Researcher: The target is a Streptomyces STAS domain-containing protein: MDVSVEAGDSVASWCGGIRLEVYPLMGRPGVRAIGEIGLDTRTAWREALARLVRSSADRLHVDLSRVTFIDVAGVTDLAVAAQSLSGGRRIVVHRPPPQLARVLAVCWPELGGIEVTP

The starting antibody Fv, numbered sequentially along each chain, is: VH: EVQLVQSGAEVKKPGSSVKVSCKASGGFSIDNMMSWVRQAPGQGLEWMGAIATFLDRTNYAQKFQGRVTITADESTSTAYMELSSLRSEDTAVYYCARVPLLTGVLEYWGQGTLVTVSS VL: NFMLTQPHSVSESPGKTVTISCTRSSGSSFEFSVQWYQQRPGSAPTTVIYESTERPSGVPDRFSGSIDSSSNSASLTISGLKTEDEADYYCQSFNLKTANIIFGGGTKLTVL

The two are predicted to dock like this:
Amino acid sequence: MDVSVEAGDSVASWCGGIRLEVYPLMGRPGVRAIGEIGLDTRTAWREALARLVRSSADRLHVDLSRVTFIDVAGVTDLAVAAQSLSGGRRIVVHRPPPQLARVLAVCWPELGGIEVTP
Amino acid sequence: EVQLVQSGAEVKKPGSSVKVSCKASGGFSIDNMMSWVRQAPGQGLEWMGAIATFLDRTNYAQKFQGRVTITADESTSTAYMELSSLRSEDTAVYYCARVPLLTGVLEYWGQGTLVTVSS
Amino acid sequence: NFMLTQPHSVSESPGKTVTISCTRSSGSSFEFSVQWYQQRPGSAPTTVIYESTERPSGVPDRFSGSIDSSSNSASLTISGLKTEDEADYYCQSFNLKTANIIFGGGTKLTVL
Repeated sequence: MDVSVEAGDSVASWCGGIRLEVYPLMGRPGVRAIGEIGLDTRTAWREALARLVRSSADRLHVDLSRVTFIDVAGVTDLAVAAQSLSGGRRIVVHRPPPQLARVLAVCWPELGGIEVTP
Repeated sequence: EVQLVQSGAEVKKPGSSVKVSCKASGGFSIDNMMSWVRQAPGQGLEWMGAIATFLDRTNYAQKFQGRVTITADESTSTAYMELSSLRSEDTAVYYCARVPLLTGVLEYWGQGTLVTVSS
Repeated sequence: NFMLTQPHSVSESPGKTVTISCTRSSGSSFEFSVQWYQQRPGSAPTTVIYESTERPSGVPDRFSGSIDSSSNSASLTISGLKTEDEADYYCQSFNLKTANIIFGGGTKLTVL
């Protein structure tokens, strides 16, 4: 099996004790992120989002229940990823840190390609 | 470490406009918005609106919609609040306050600008 | 927007404890969270509690915040009252539907 590429590849970044690991979800199109989304983990976050939006699925799931912090730039990257989606496709964000909803309400109040669930 | 320095007191006639400035010594960032809050003599704090400066997104309180315009100039690190069609009831101290988007707390406040509206 | 209701005034003797309530009007499904500000005459407000329970650096630990989201109720508690605590106190919250900042009406604390 010399050319197989498995689904389930993860993206991870560590810098100065700040880390982010991003895993594909099992059984549905999406990712789970664990750790902090900020300056030192931005490359991993952007790579994970870039891979996610290449999926053709109508609903792309992002589980943030294990994310303890997301900065404004990290929310912006998520909003931009949602804006890149065609048609009625959307990113469904599960259990984000509280600051994400506030930033979306202030900065992207009418963004149709994203849904936030508790 | 952040200082917000506002323009000086103003005396205005009814029907005119006032534009108050607020210079942020540390500049603007994507992580913050600038909020404007007023306080009439002996009264409580009244939120007027805010700008997310790097995104140029504004939100106004319904009471002031149509009369208030909030802007920012990134090159001078200065936010502005303009209130038009002034009435005597607009006599108040006007504050700017810097608000981290991540907490929503009015963390740093300007010194206040007294605007007196009288004939 | 919802309203935040505070008592108009409270008073207590030095050394005692006072509690100032902040109640959000009904009809919101969003989790309740507040900031608390102290304002002395002639000065801009300063933060004494943020994110319902957190104290900024430099605020004495006799200031504490509590919240009960199920009853839409928050409280600022000041123990060991000092005459310097005499001030106006405001609660503030955020409406996620409107992106508006909401202030309570303010409470005058008198230390007798």

Modeller: All structures and outcomes here are computed predictions, untested by experiment.

Researcher: Heavy Leu101 touches target Val72 and Val106, while heavy Leu102 touches target Phe69, Asp71, Val72 and Gln99. Both backbones hydrogen-bond to target Arg102. What happens to binding with heavy L101I plus L102W?

Modeller: Predicted binding gets much weaker, with no reliable pose. Tryptophan may be too bulky, but the two mutations' effects cannot be separated.

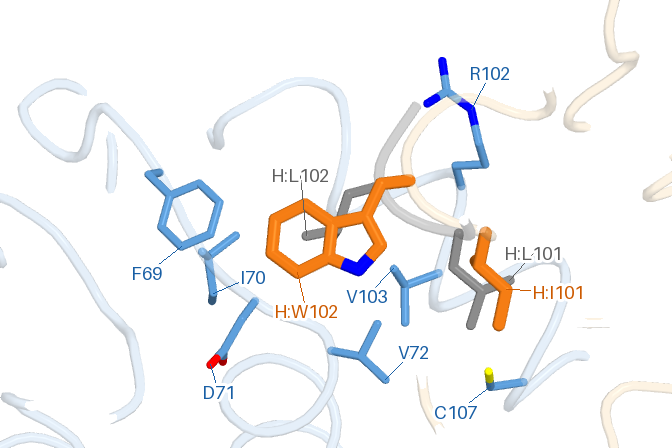
Heavy L101I and L102W near target Phe69, Val72 and Arg102, with old side chains gray, new ones orange and target residues blue. Here and below, any dashes link polar atoms that lie close in one sampled model; the text goes by what most predictions agree on, which may be fewer bonds.

Researcher: Heavy Arg57 hydrogen-bonds to target Cys107's backbone. Would you keep or drop heavy R57Y paired with heavy L102H?

Modeller: Drop it; predicted binding suffers badly, and the antibody's placement is uncertain. Losing that bond or putting polar histidine against a largely hydrophobic patch could be responsible.

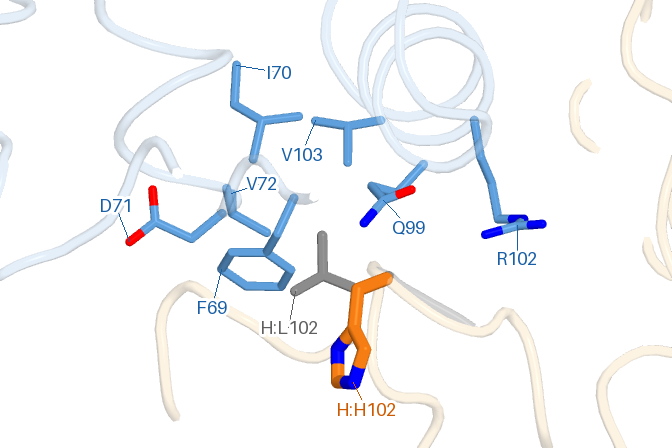
Heavy L102H, overlaid on the earlier pose, near target Phe69, Asp71 and Gln99.

Researcher: Is the binder improved by heavy L102V alone, at that same patch?

Modeller: It appears not; predicted binding hardly changes. Valine keeps leucine's contacts except target Val72, which heavy Asp31 also loses. A smaller aliphatic residue seems sufficient.

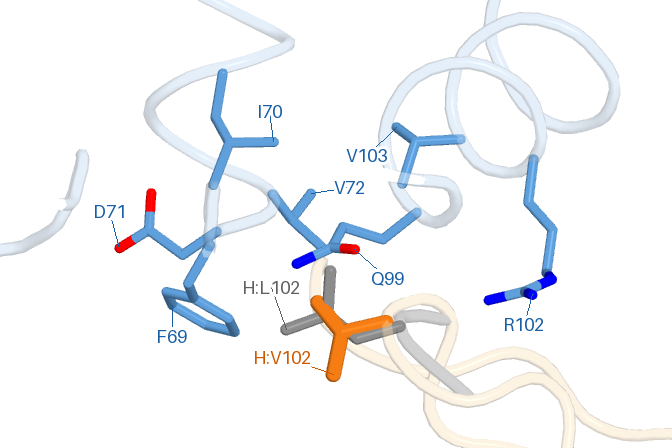
Heavy L102V near target Phe69, Asp71, Val72 and Gln99.

Researcher: Heavy Asp31 rests against target Val72. Classify heavy D31G as affinity-enhancing, affinity-reducing or neutral.

Modeller: Neutral, by prediction. Glycine makes no lasting contact, and heavy Leu101 and light Phe94 lose some packing, but heavy Phe54 reaches target Cys107, perhaps compensating. The starting design remains the current lead.

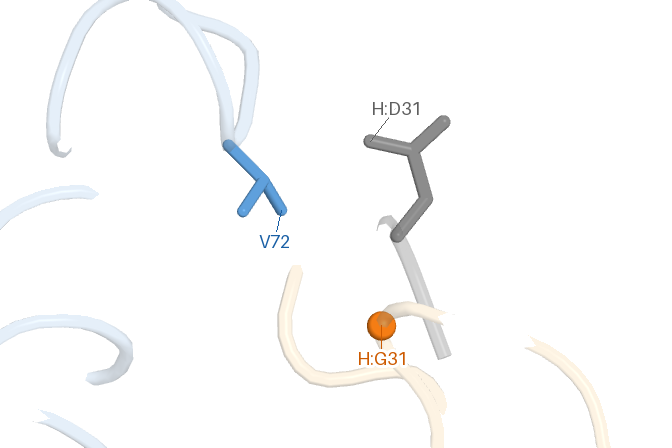
Heavy D31G beside target Val72.

Researcher: Heavy Ala52, in CDR-H2, only grazes target Val106 and Cys107. How does heavy A52V alter the interaction?

Modeller: The predicted interaction is greatly enhanced, making this the current lead. Valine sits against target Cys107, probably filling a gap. Meanwhile, heavy Asp31 leaves target Val72, and heavy Leu101 loses its hydrogen bond.

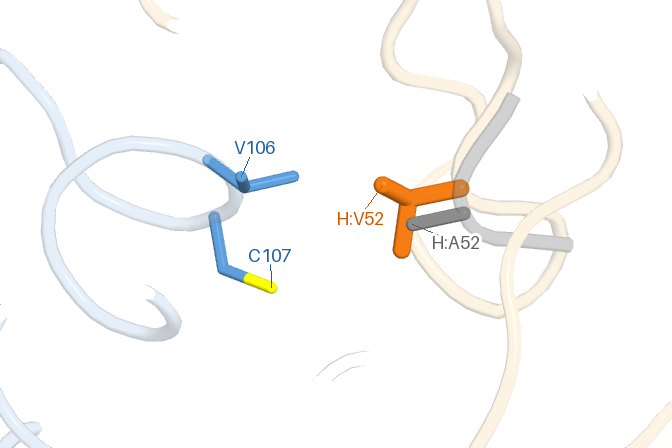
Heavy A52V beside target Val106 and Cys107.

Researcher: Heavy Leu101, in CDR-H3, still touches target Val72 and Val106. What happens if we go with heavy L101D?

Modeller: Modelled binding gets much weaker. Aspartate merely brushes target Arg102, and the pose shifts, separating heavy Val52 from target Cys107 and heavy Leu102 from target Phe69. A charge probably suits this hydrophobic site poorly.

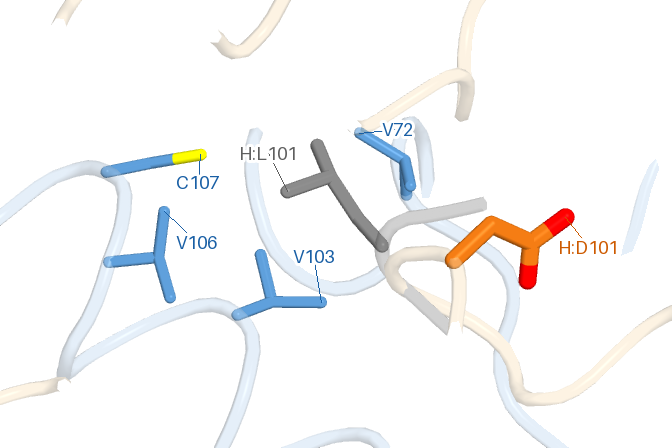
Heavy L101D near target Val72, Val103, Val106 and Cys107.

Researcher: Light Ala99, in CDR-L3, touches target Val106. Would you keep or drop light A99L?

Modeller: Drop it; expected binding suffers greatly. Leucine meets target Ala105 and Pro109 instead, and heavy Val52 loses target Cys107. The extra bulk may disturb neighbouring packing.

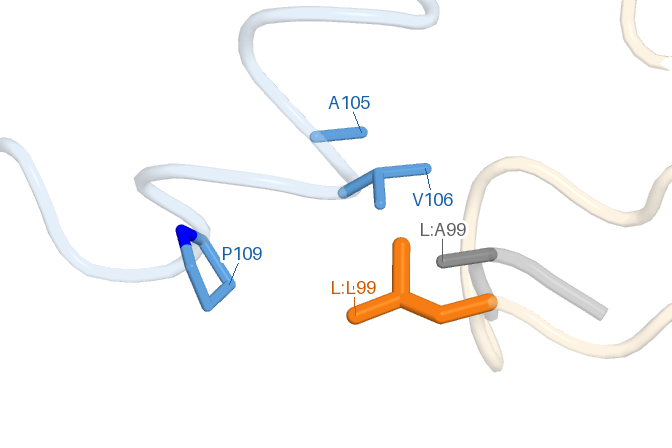
Light A99L near target Ala105, Val106 and Pro109.

Researcher: Neither heavy Met34 nor light Glu31, each in its chain's first CDR, consistently touches the target. Is the binder improved by heavy M34I with light E31D?

Modeller: It appears so; predicted binding improves, and this becomes the current lead. Neither new residue makes steady contact, but light Phe30 gains target Pro98 and Ala101, and heavy Leu101 gains target Cys107. Either mutation might act indirectly by adjusting the loops.

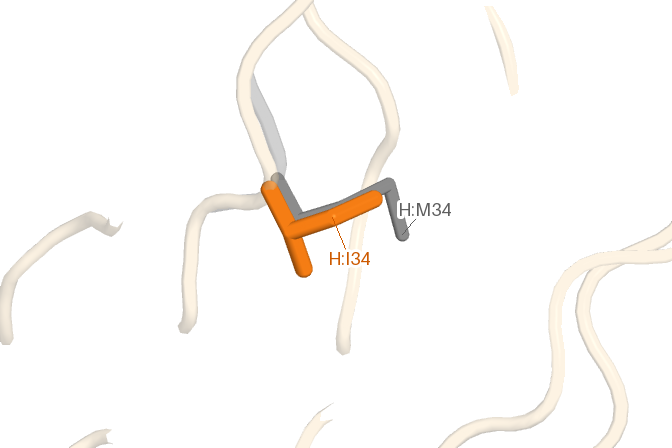
Heavy M34I, with no target residue close enough to draw.

Researcher: Heavy Leu101 now touches target Val72, Val106 and Cys107. How would you classify heavy L101D on this background?

Modeller: Strongly affinity-reducing, by prediction. Aspartate only skims target Phe69, Asp71, Val72 and Val103. Despite some gains elsewhere, heavy Leu102 loses target Phe69 and Asp71, and heavy Leu55 loses target Trp108. Lost hydrophobic packing again seems the likely cause.

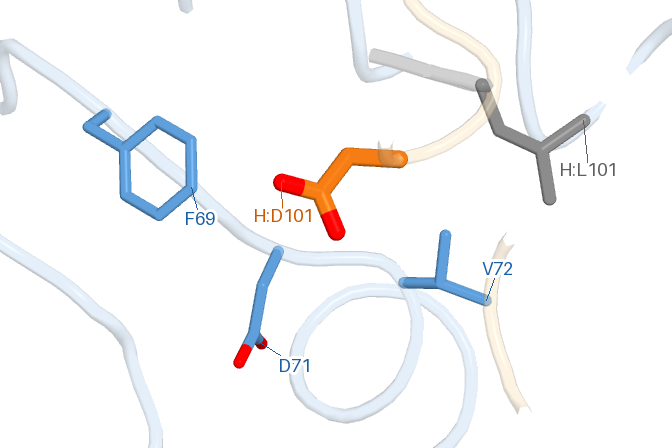
Heavy L101D near target Phe69, Asp71 and Val72, with the old binder overlaid on the new pose.

Researcher: Light Ala99 currently lies against target Ala105 and Val106. How does light A99D alter the interaction?

Modeller: The computed interaction is sharply diminished, and no dependable pose emerges. Together with the leucine trial, this suggests a snug site that accepts neither bulk nor negative charge.

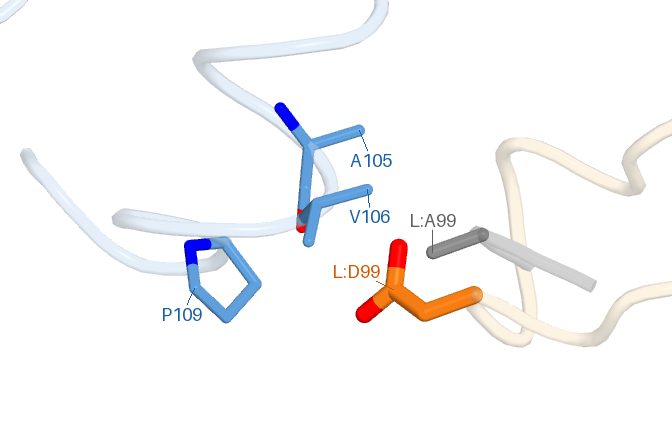
Light A99D near target Ala105, Val106 and Pro109.

Researcher: Heavy Leu55 touches target Cys107 and Trp108; light Phe30 touches target Pro98, Ala101 and Pro118. What happens with heavy L55F plus light F30V?

Modeller: Predicted binding gets far weaker. Heavy Phe55 trades target Trp108 for Val72, light Val30 makes no lasting contact, and heavy Leu101 loses target Cys107. Valine may be too short, though either mutation could contribute.

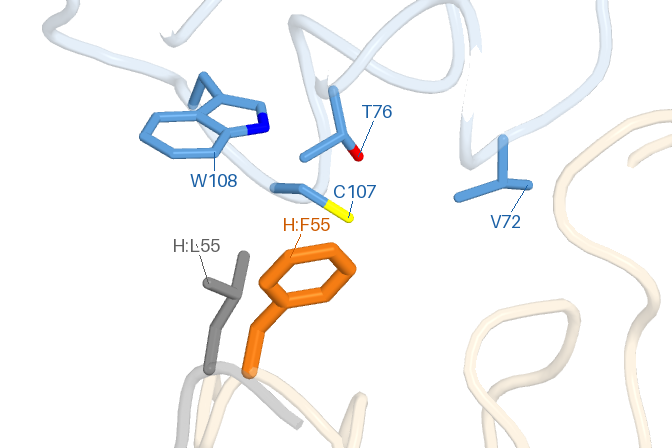
Heavy L55F near target Val72, Cys107 and Trp108.

Researcher: Heavy Gly104, in CDR-H3, has no stable target contact. Would you keep or drop heavy G104Q?

Modeller: Keep it as the current lead; predicted binding improves. Glutamine lies against target Arg102, which gains a salt bridge to light Glu51, while heavy Leu102 reaches target Val103. The new side chain may help position the arginine.

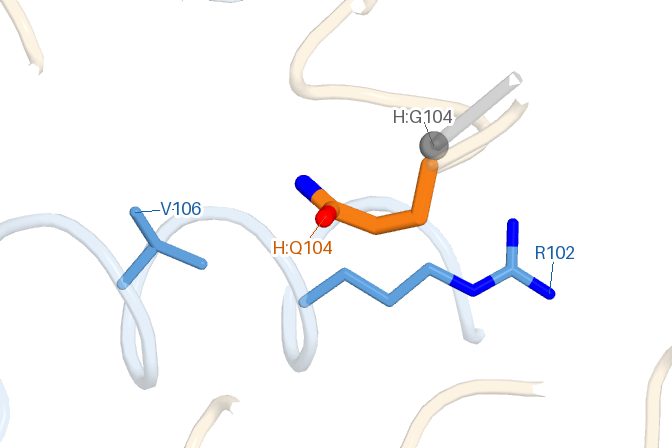
Heavy G104Q near target Arg102 and Val106.

Researcher: Heavy Asn59 makes no steady contact, while light Phe30 still covers target Pro98, Ala101 and Pro118. Is the binder improved by heavy N59Y with light F30I?

Modeller: It appears not; modelled binding worsens. Tyrosine hydrogen-bonds to the backbones of target Ala105 and Val106, but isoleucine retains only target Pro118, and heavy Val52, Leu55 and Arg57 lose packing. Those losses probably outweigh the new bonds, though neither mutation is isolated.

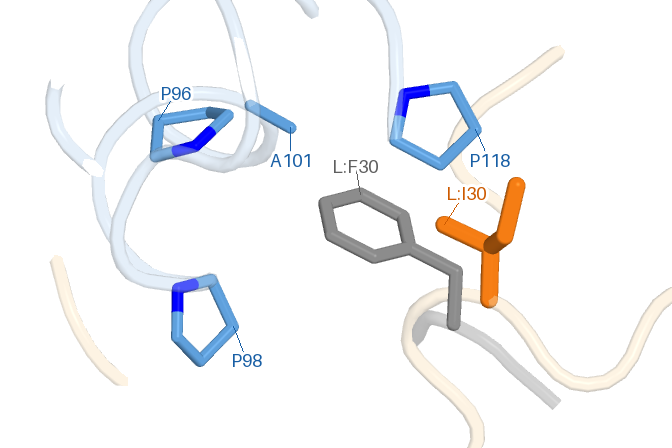
Light F30I near target Pro98, Ala101 and Pro118.

Researcher: Heavy Arg57 now hydrogen-bonds to target Val106's backbone and touches target Cys107 and Pro109. How does heavy R57K alter the interaction?

Modeller: It leaves the predicted interaction essentially unaltered, so arginine stays. Lysine keeps only target Pro109, and heavy Leu102 loses target Val103. The hydrogen bond seems dispensable.

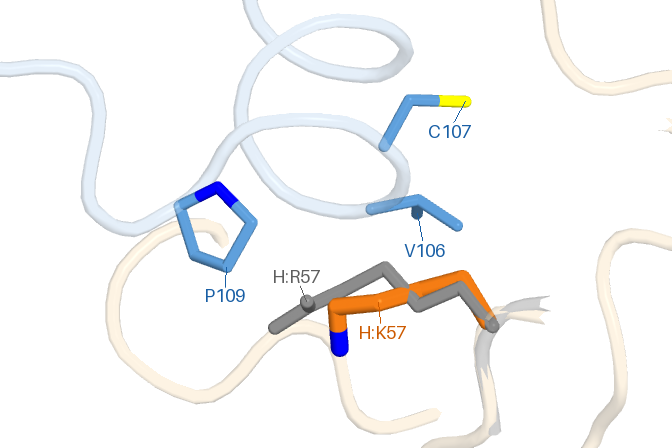
Heavy R57K near target Val106, Cys107 and Pro109.

Researcher: With light Phe30 against target Pro98, Ala101 and Pro118, how would you classify light F30Y?

Modeller: Neutral in predicted affinity, so phenylalanine stays. Tyrosine preserves those contacts and adds a hydrogen bond to target Pro96's backbone. The ring's packing probably matters more than the hydroxyl.

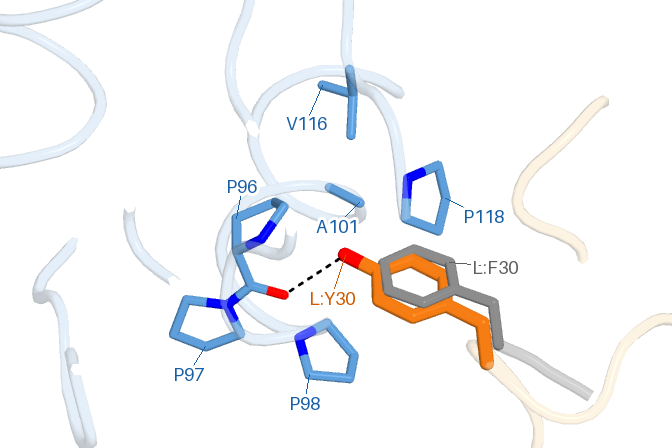
Light F30Y near target Pro96, Pro98, Ala101 and Pro118.

Researcher: Which design is best overall?

Modeller: The one carrying heavy M34I, A52V and G104Q with light E31D, predicted to bind far better than the start: VH: EVQLVQSGAEVKKPGSSVKVSCKASGGFSIDNMISWVRQAPGQGLEWMGAIVTFLDRTNYAQKFQGRVTITADESTSTAYMELSSLRSEDTAVYYCARVPLLTQVLEYWGQGTLVTVSS VL: NFMLTQPHSVSESPGKTVTISCTRSSGSSFDFSVQWYQQRPGSAPTTVIYESTERPSGVPDRFSGSIDSSSNSASLTISGLKTEDEADYYCQSFNLKTANIIFGGGTKLTVL

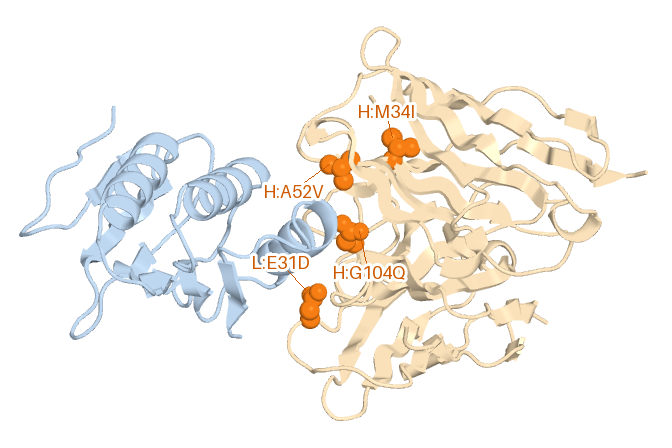
The final complex, with the target pale blue, the binder pale orange and side chains differing from the start as orange spheres.

Researcher: What does this target want from a binder?

Modeller: The predictions favor aliphatic packing: heavy Val52 and Leu55 against target Cys107, heavy Leu101 across target Val72, Val106 and Cys107, and leucine or valine at heavy 102 beside target Phe69. Around target Arg102, they favor packing from heavy Gln104, light Phe94 and light Leu96, with salt bridges from light Asp31 and Glu51 in the final model. An aromatic ring at light 30 appears to suit target Pro98 and Pro118, while heavy 57 accepts arginine or lysine.

They argue against aspartate at heavy 101 and against replacing the small light Ala99 with leucine or aspartate. Tryptophan or histidine at heavy 102 and aliphatic residues at light 30 also look unfavorable, though that evidence comes only from paired mutations.